The starting design, a 63-residue minibinder, sat against a TlpA family protein disulfide reductase from an Armatimonadota bacterium, holding it with a helix, a strand and several loops.

Target: MAAAIDAGAHAPEFCLPATDGGVVRFTRGGGEHTFIVFWKSTCPNSRALVPKLADVFRAHPNAAARVVGVAVGTDTCETAAEFQQATGFTFPTGVDEQGEVRTSYQLKRVPSVILVDPTGIVLRKYIGNRDEFAPAVDTALDAIEKGISIPSYDLEGGG

Starting design: QYEIELTEEEYEKIKKYSKEEDDGIEAYEKDGKYYMPFIDYNGNRLPIEPDLLENIMRLILRQ

Here is the predicted structure of the unmutated complex.
């Protein structure tokens, strides 16, 4: 079953309360790639993958890419902040308490990473917790840093 | 440790939760006892992190 918004779609914009007390805002056309990382503090698969993703993102400080977290499901700013602390996910994170962002991105599964290109188009999807995802995100970040095309992977099915 | 023993009431709550959410929380019965393992999307057991368990207890199992 399709697990998220289609590649090639306009990425839905959002403004959410942030775990640090401010707001987290995503708008299309910001001129950078954006990795949107969806998770739940109660999800074992999120707890397994998110620390690995955080390490990968930190290893690429020179990539022109933004990282934004979105806590879905039953999280509050407090429980989402606690999850960030436990996993080392130190990037700006908003809380989707009303479920609107989960719905607009058509998410069926967490953890999920949606890669949006500089014009606001969904470019890649990394749905669930799979061993190849951290390496694939690492490869995408390396390509962004070098200013080259991001390799296509089929990360939802066959190889 | 890779699974938690549940009460019957907790088992029913987790069974209902796992039908609605596909995030790796499962429940099964064996020999009159109830258990909650955490499963990745390949069927492998995930370790029980204390912070994760506290969130499950607080947000899913407690009223």
């Amino acid at each position: 079953m399709a697990a998220a918004i289609d590649a090639g779609a306009h990425a839905p914009e959002f403004c959410l309360p942030a775990t640090d007390g401010g707001v987290v805002r995503f708008t299309r056309g910001g001129g950078e790639h954006t990795f949107i990382v969806f998770w739940k503090s109660t999800c074992p698969n999120s707890r397994a993958l998110v620390p690995k993703l955080a390490d990968v993102f930190r290893a690429h400080p020179n990539a022109a890419a933004r990282v934004v977290g979105v806590a879905v499901g039953t999280d509050t700013c407090e429980t989402a902040a606690e999850f960030q602390q436990a996993t080392g996910f130190t990037f700006p994170t908003g809380v989707d308490e009303q479920g609107e962002v989960r719905t607009s991105y058509q998410l069926k599964r967490v953890p999920s990473v949606i890669l949006v290109d500089p014009t606001g188009i969904v470019l890649r999807k990394y749905i669930g917790n799979r061993d190849e995802f951290a390496p694939a995100v690492d490869t995408a970040l390396d390509a962004i840093e070098k200013g080259i095309s991001i390799p296509s992977y089929d990360l939802e099915g066959g190889g | 440790q890779y699974e938690i023993e549940l009460t019957e009431e907790e088992y029913e709550k987790i069974k209902k939760y796992s039908k609605e959410e596909d995030d790796g929380i499962e429940a099964y019965e064996k020999d009159g006892k109830y258990y909650m393992p955490f499963i990745d999307y390949n069927g492998n057991r995930l370790p029980i992190e204390p912070d994760l368990l506290e969130n499950i207890m607080r947000l899913i199992l407690r009223q």

The binder's second helix lay along the target's S41 to R47 stretch, with the binder's I25, F38, L46 and L52 gathered around target P44. An acidic binder loop, E21 to D23, paired with target K40, R102 and R109, while binder Y41 reached toward target G128 and N129. All the structures and binding outcomes here were computed, and none was measured.

The first design combined D22→E and F38→W. D22 had formed a salt bridge with target R109, and F38 had rested on target P44. The pair was predicted to weaken binding severely, leaving no reliable pose. Both mutations kept the chemistry but added size, so a poor fit was plausible at either site.

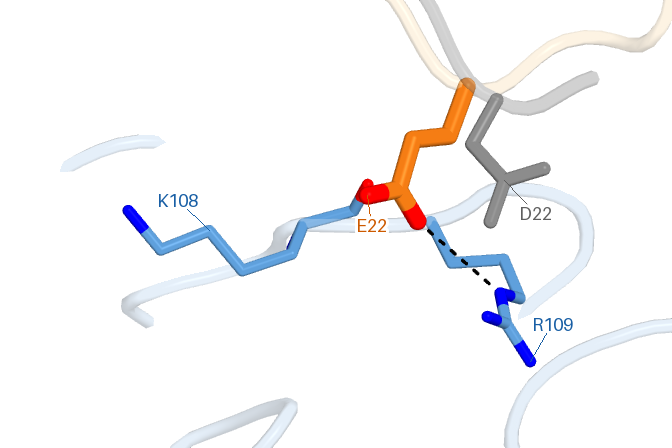
D22→E near target K108 and R109, with the old side chain gray, the new one orange and target residues blue. Here and below, any dashes link polar atoms that lie close in one sampled model; some don't hold up in repeat predictions, and the text doesn't count them.

Next came E21→D and R58→H. E21 had bridged to target K40 and R102, and R58 to target E82. This design was predicted to bind far more weakly. D21 held only K40, and H58 made no lasting contact. Shorter side chains probably could not span those gaps, and histidine is mostly uncharged.

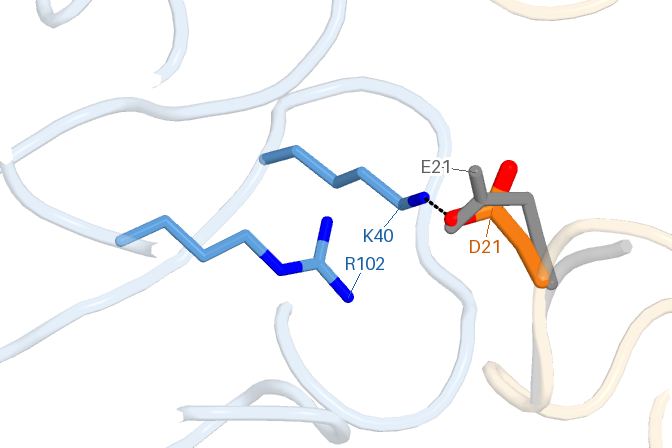
E21→D beside target K40 and R102.

I25→L and I39→N changed one residue that lay against target P44 and another whose backbone hydrogen-bonded to target N45. They were predicted to be tolerated, with no clear gain, so the starting design remained the current lead. L25 still covered P44, as suits a similar hydrophobe, while N39 only grazed N45. Binder Y41 gained a backbone hydrogen bond to N45 as D23 lost one, and binder L46 reached target A48, so gains and losses may have balanced.

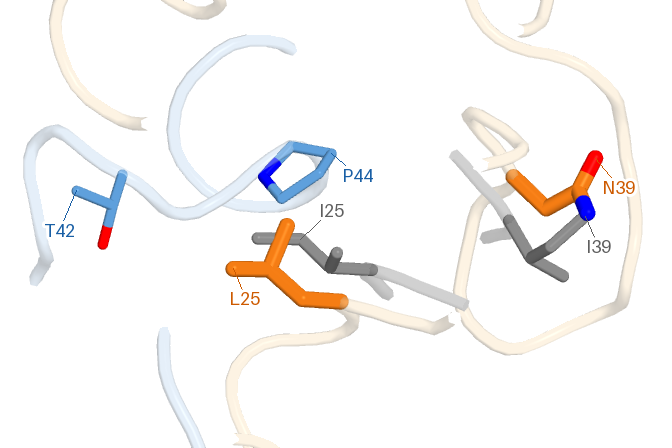
I25→L and I39→N with target T42 and P44.

I39→L and R58→M revisited the backbone bond to target N45 and the salt bridge to target E82. Predicted binding weakened sharply. L39 kept its bond, but M58 had no stable partner, and binder D51 came off target A86. Two poor designs had now lost the E82 bridge, suggesting that the positive charge mattered, although neither tested it alone.

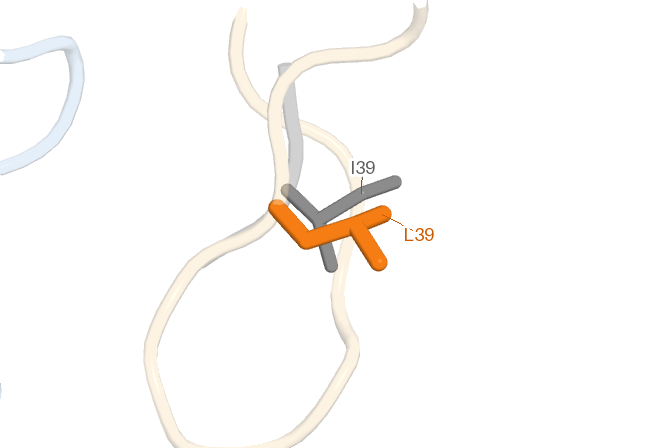
I39→L, with no target residue close enough to be drawn.

In I25→T with E49→N, the old side chains had touched target P44 and R47, respectively. The combination was predicted to be very damaging, and the binder's placement became uncertain. Threonine offers less nonpolar surface to a proline ring, and asparagine removes a negative charge near an arginine. Either could have contributed.

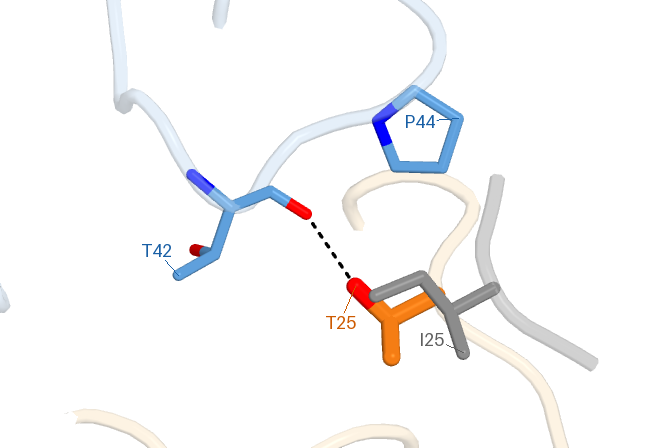
I25→T near target T42 and P44.

L52→D and N55→L both fell in the second helix. L52 had nestled among target T42, C43, P44 and R47, while N55 had touched target S41 and hydrogen-bonded to its backbone. The design was predicted to bind much more weakly and had no dependable pose. Putting a carboxylate into L52's snug site seemed the likelier problem, since burying a charge costs it its water.

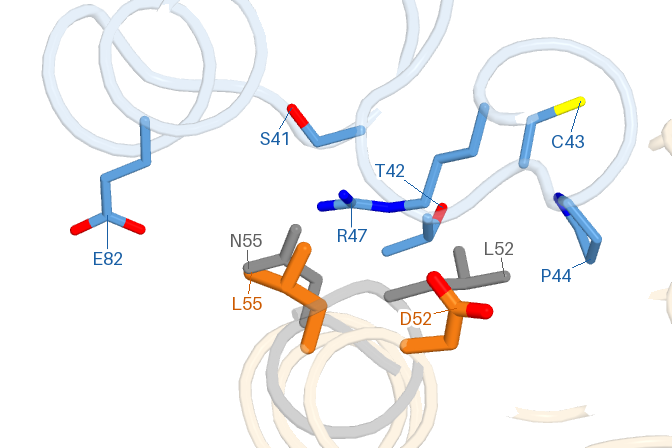
L52→D and N55→L with target S41 through P44, R47 and E82.

Another design paired Y41→L with D51→S. Y41 had lain against target N45, R109, G128 and N129 and hydrogen-bonded to the V110 backbone. D51 had bridged to target R47 and touched A86. A large loss of binding was predicted, with no convincing arrangement of the complex. Leucine lacks tyrosine's reach and hydroxyl, and serine lacks aspartate's charge, so two anchors may have gone at once.

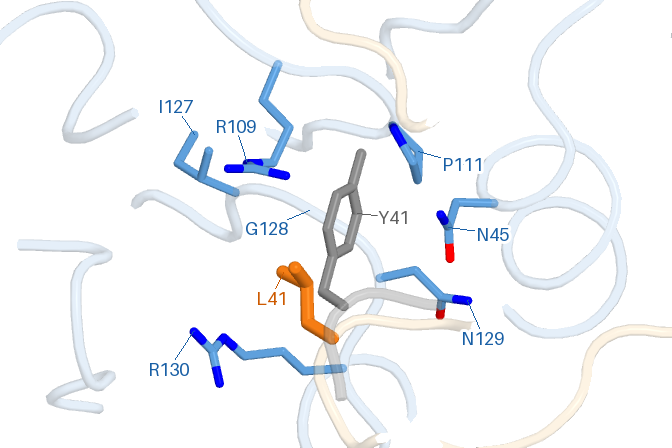
Y41→L near target N45, R109, G128 and N129.

F38→I and Y41→R replaced the ring on target P44 and the ring beside target G128 and N129. These mutations were predicted to weaken binding greatly, and the model could not place the binder with confidence. Isoleucine loses the flat face that suits proline, while arginine would bring a positive charge close to target R109.

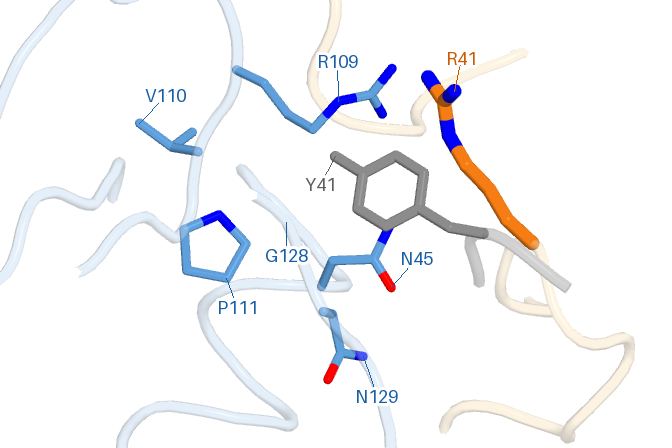
Y41→R near target N45, R109, V110 and N129.

I25→E and F38→M altered two residues that had both leaned on target P44. The result was predicted to be highly damaging, and no trustworthy pose emerged. A charge and a flexible chain probably made a poorer cover for the proline than isoleucine and an aromatic ring.

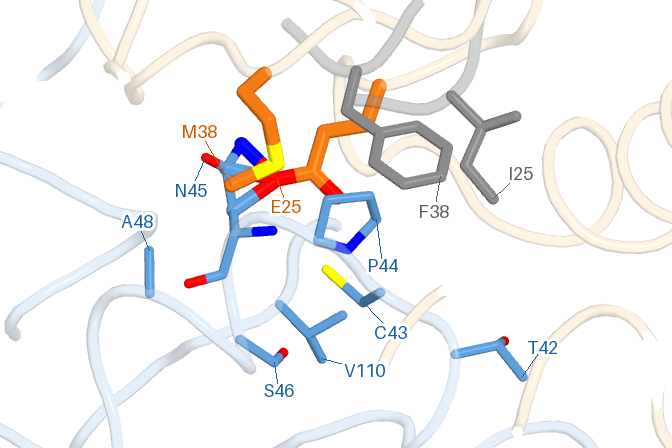
I25→E and F38→M around target T42, P44 and N45.

E49→W was then combined with N55→L. E49 had touched target R47 without a salt bridge, and N55 had bonded to the backbone of target S41. This design was predicted to bind more tightly and became the current lead, carrying both mutations forward. W49 spread over target P44, R47 and A48, and L55 touched target S41, T42 and T79. The broader packing probably outweighed the lost hydrogen bond, though the credit could not be divided. Leucine's acceptance here also pointed toward L52→D as the trouble in the earlier pairing.

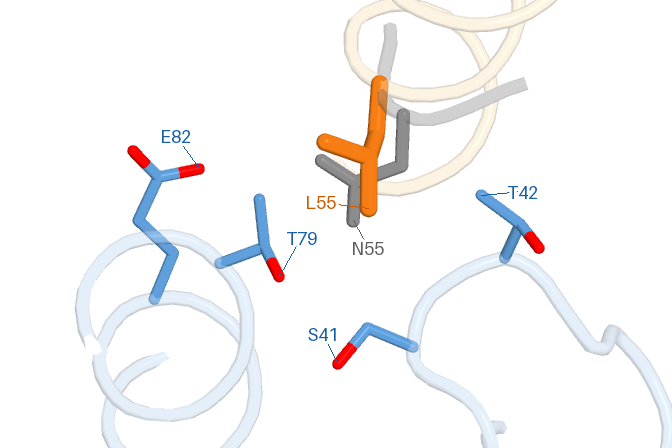
N55→L among target S41, T42, T79 and E82.

On that background came E21→W and D40→S. In the current lead, E21 bridged to target K40, while D40 only brushed target N45 and N129. Binding was predicted to weaken markedly, with the pose left unresolved. Swapping an acid for a bulky neutral ring beside a lysine was the more obvious suspect, although D40 could have helped shape the binder.

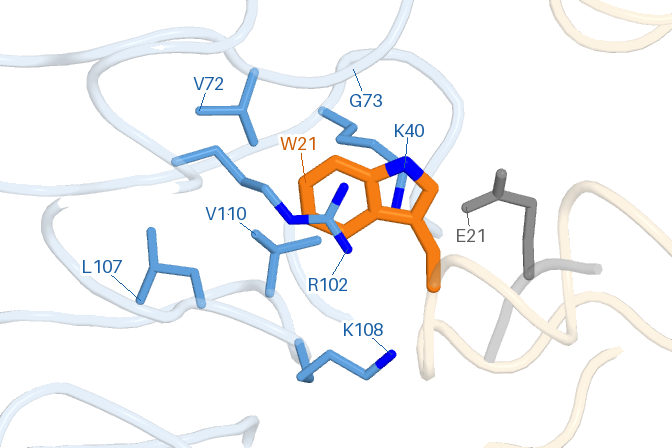
E21→W near target K40, R102 and K108.

Y41→D and L52→E put acids in place of the tyrosine bonded to target V110 and the leucine against target T42, P44 and R47. The design was predicted to bind far more weakly and found no credible pose. Both sites had a target arginine nearby, but that attraction apparently could not make up for lost packing.

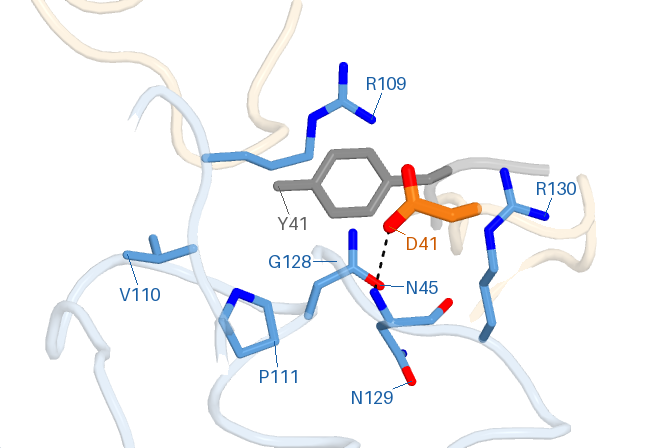
Y41→D with target N45, R109, V110 and N129.

Y41→E came with L46→N. Y41 had filled the site by target G128 and N129, and L46 had covered target P44, N45 and A48. The pair was predicted to be severely damaging, and the binding geometry was unclear. Glutamate reaches farther than aspartate but still offers no ring, and asparagine likely thinned the nonpolar cover around P44.

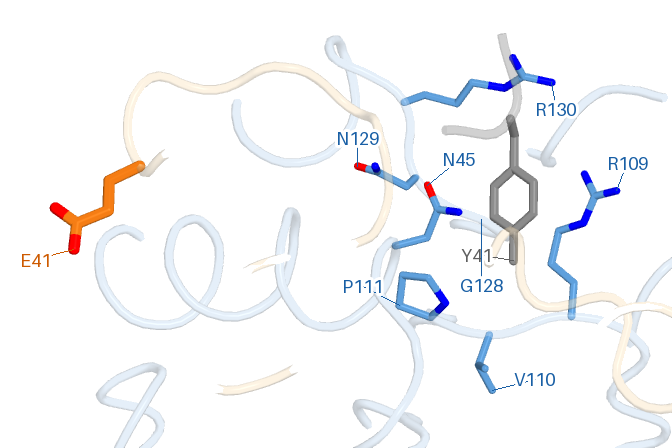
Y41→E laid onto the earlier design's pose, near target N45, R109 and N129.

L52→K and L55→I replaced leucines that had touched target T42, P44 and R47, and target S41, T42 and T79, respectively. They were predicted to weaken binding drastically, with no well-defined complex. Designs with either charge at binder position 52 had now fared badly, consistent with a site that favors a hydrophobe. Isoleucine's branching near the backbone might also have strained the helix.

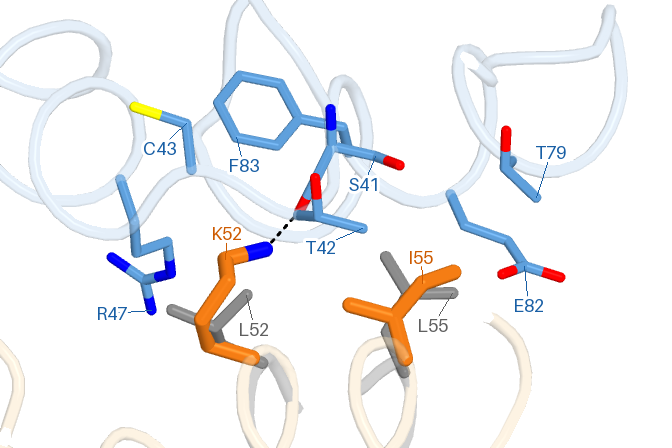
L52→K and L55→I with target T42, C43, R47 and T79.

D40→K and Y41→D changed adjacent residues, one skimming target N45 and N129, the other packed against them and bonded to the V110 backbone. Much weaker binding was predicted, again without a settled pose. Every design lacking Y41 had behaved this way, which implicated the tyrosine, though each carried a second mutation.

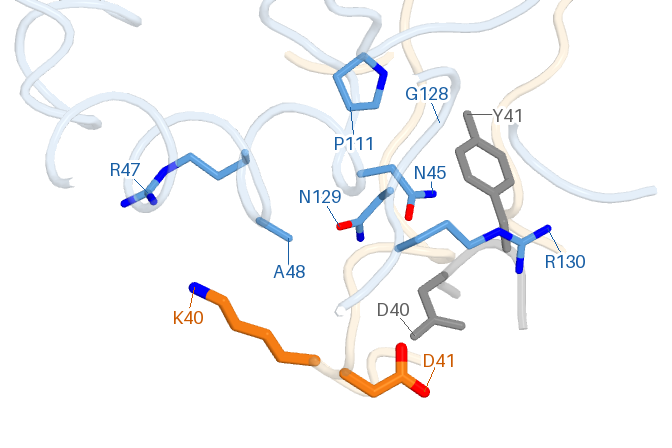
D40→K and Y41→D laid onto the earlier design's pose, near target N45, A48 and N129.

K19→E and W49→P involved a lysine with no persistent target contact and the tryptophan lying over target P44, R47 and A48. This combination was predicted to be very damaging, and the binder's position could not be pinned down. Proline would remove the broad ring surface and constrain the loop, while any effect of K19→E was not explained by contacts.

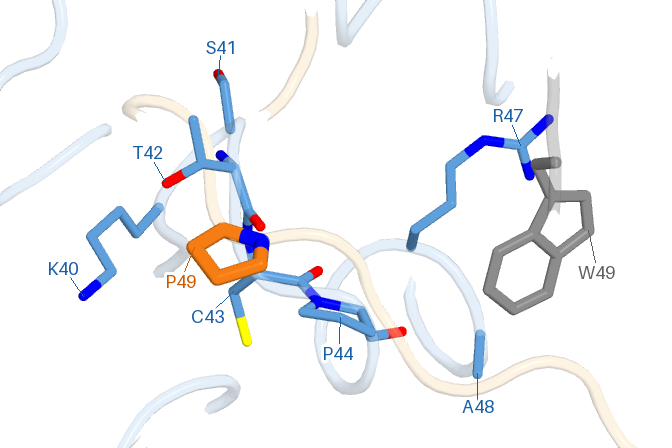
W49→P laid onto the earlier design's pose, near target P44, R47 and A48.

W49→Y and D51→K changed the tryptophan on target P44, R47 and A48 and the aspartate paired with R47. The design was predicted to bind much more weakly. Y49 hydrogen-bonded to R47 but lost the wider packing, and K51 lay against target E82. Binder F38 and D40 picked up contacts, but binder Y17 lost its hydrogen bonds to target K40 and T42, and binder D23 its backbone bond to target N45. Reversing the charge beside R47 may have shifted the whole interface.

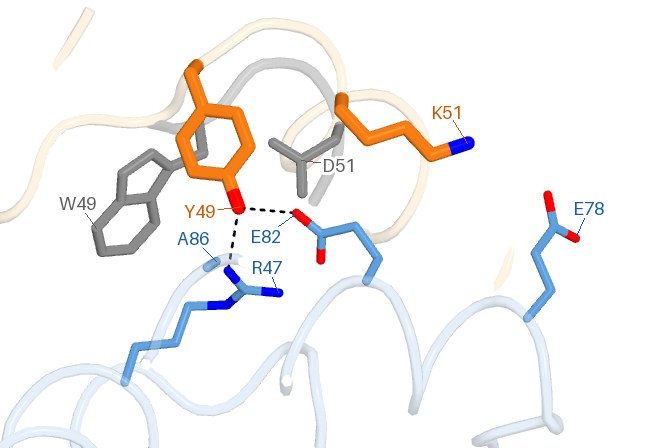
W49→Y and D51→K near target R47, E82 and A86, with the old binder laid onto the new pose.

L55→A and L59→Q lay one helical turn apart. L55 had touched target S41, T42 and T79, and L59 had touched T42. Together they were predicted to strengthen binding, and this design became the current lead. A55 made only glancing contact with S41 and T42, while Q59 hydrogen-bonded to S41 and rested against T42 and T79. Binder L52 regained target C43, although binder Y17 lost its bond to T42. Alanine may have left room for glutamine to serve this hydroxyl-rich patch, but neither mutation was tested alone.

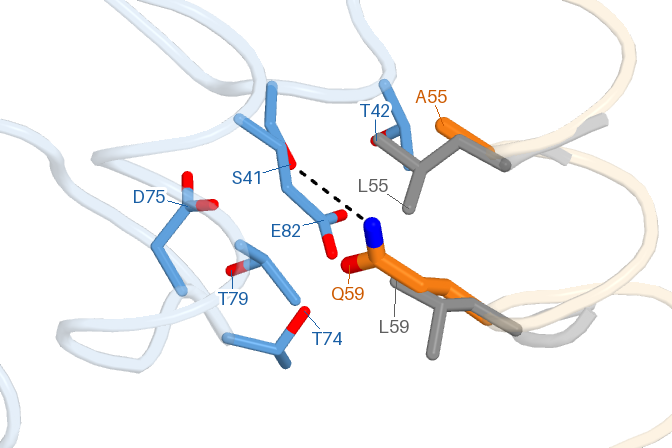
L55→A and L59→Q with target S41, T42, T74 and T79.

That last design was the best overall. It differed from the start by E49→W, N55→A and L59→Q, had a confidently modelled interface, and was predicted to bind more tightly.

Final design: QYEIELTEEEYEKIKKYSKEEDDGIEAYEKDGKYYMPFIDYNGNRLPIWPDLLEAIMRQILRQ

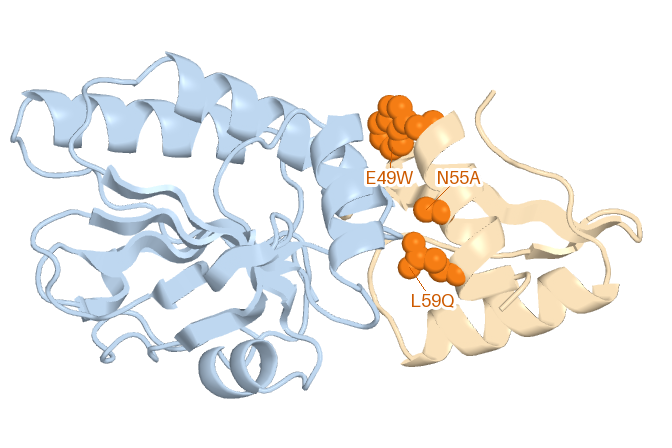
The final complex, with the target pale blue, the binder pale orange and side chains that differ from the start as orange spheres.

For this target, the predictions favored a nonpolar cover around its T42 to P44 stretch, supplied by binder I25 (or leucine), F38, L46 and L52, with I56 and I60 on T42. They also favored tyrosine at binder position 41, packing by target G128 and N129 and bonding to the V110 backbone, and tryptophan at 49 over target R47 and A48. By target S41 and T79, the preferred combination was a small residue at 55 with a hydrogen-bonding glutamine at 59.

Around that core, the predictions favored complementary charges of suitable length: binder E21, D22 and D23 facing target K40, R102 and R109, binder D51 facing target R47, and binder R58 facing target E82. They disfavored designs that put a charge at 52, made the P44 cover polar, replaced F38 or Y41, or broke those salt bridges. Since every mutation came with a partner, the recurring patterns at 38, 41 and 52 are firmer guides than any single substitution.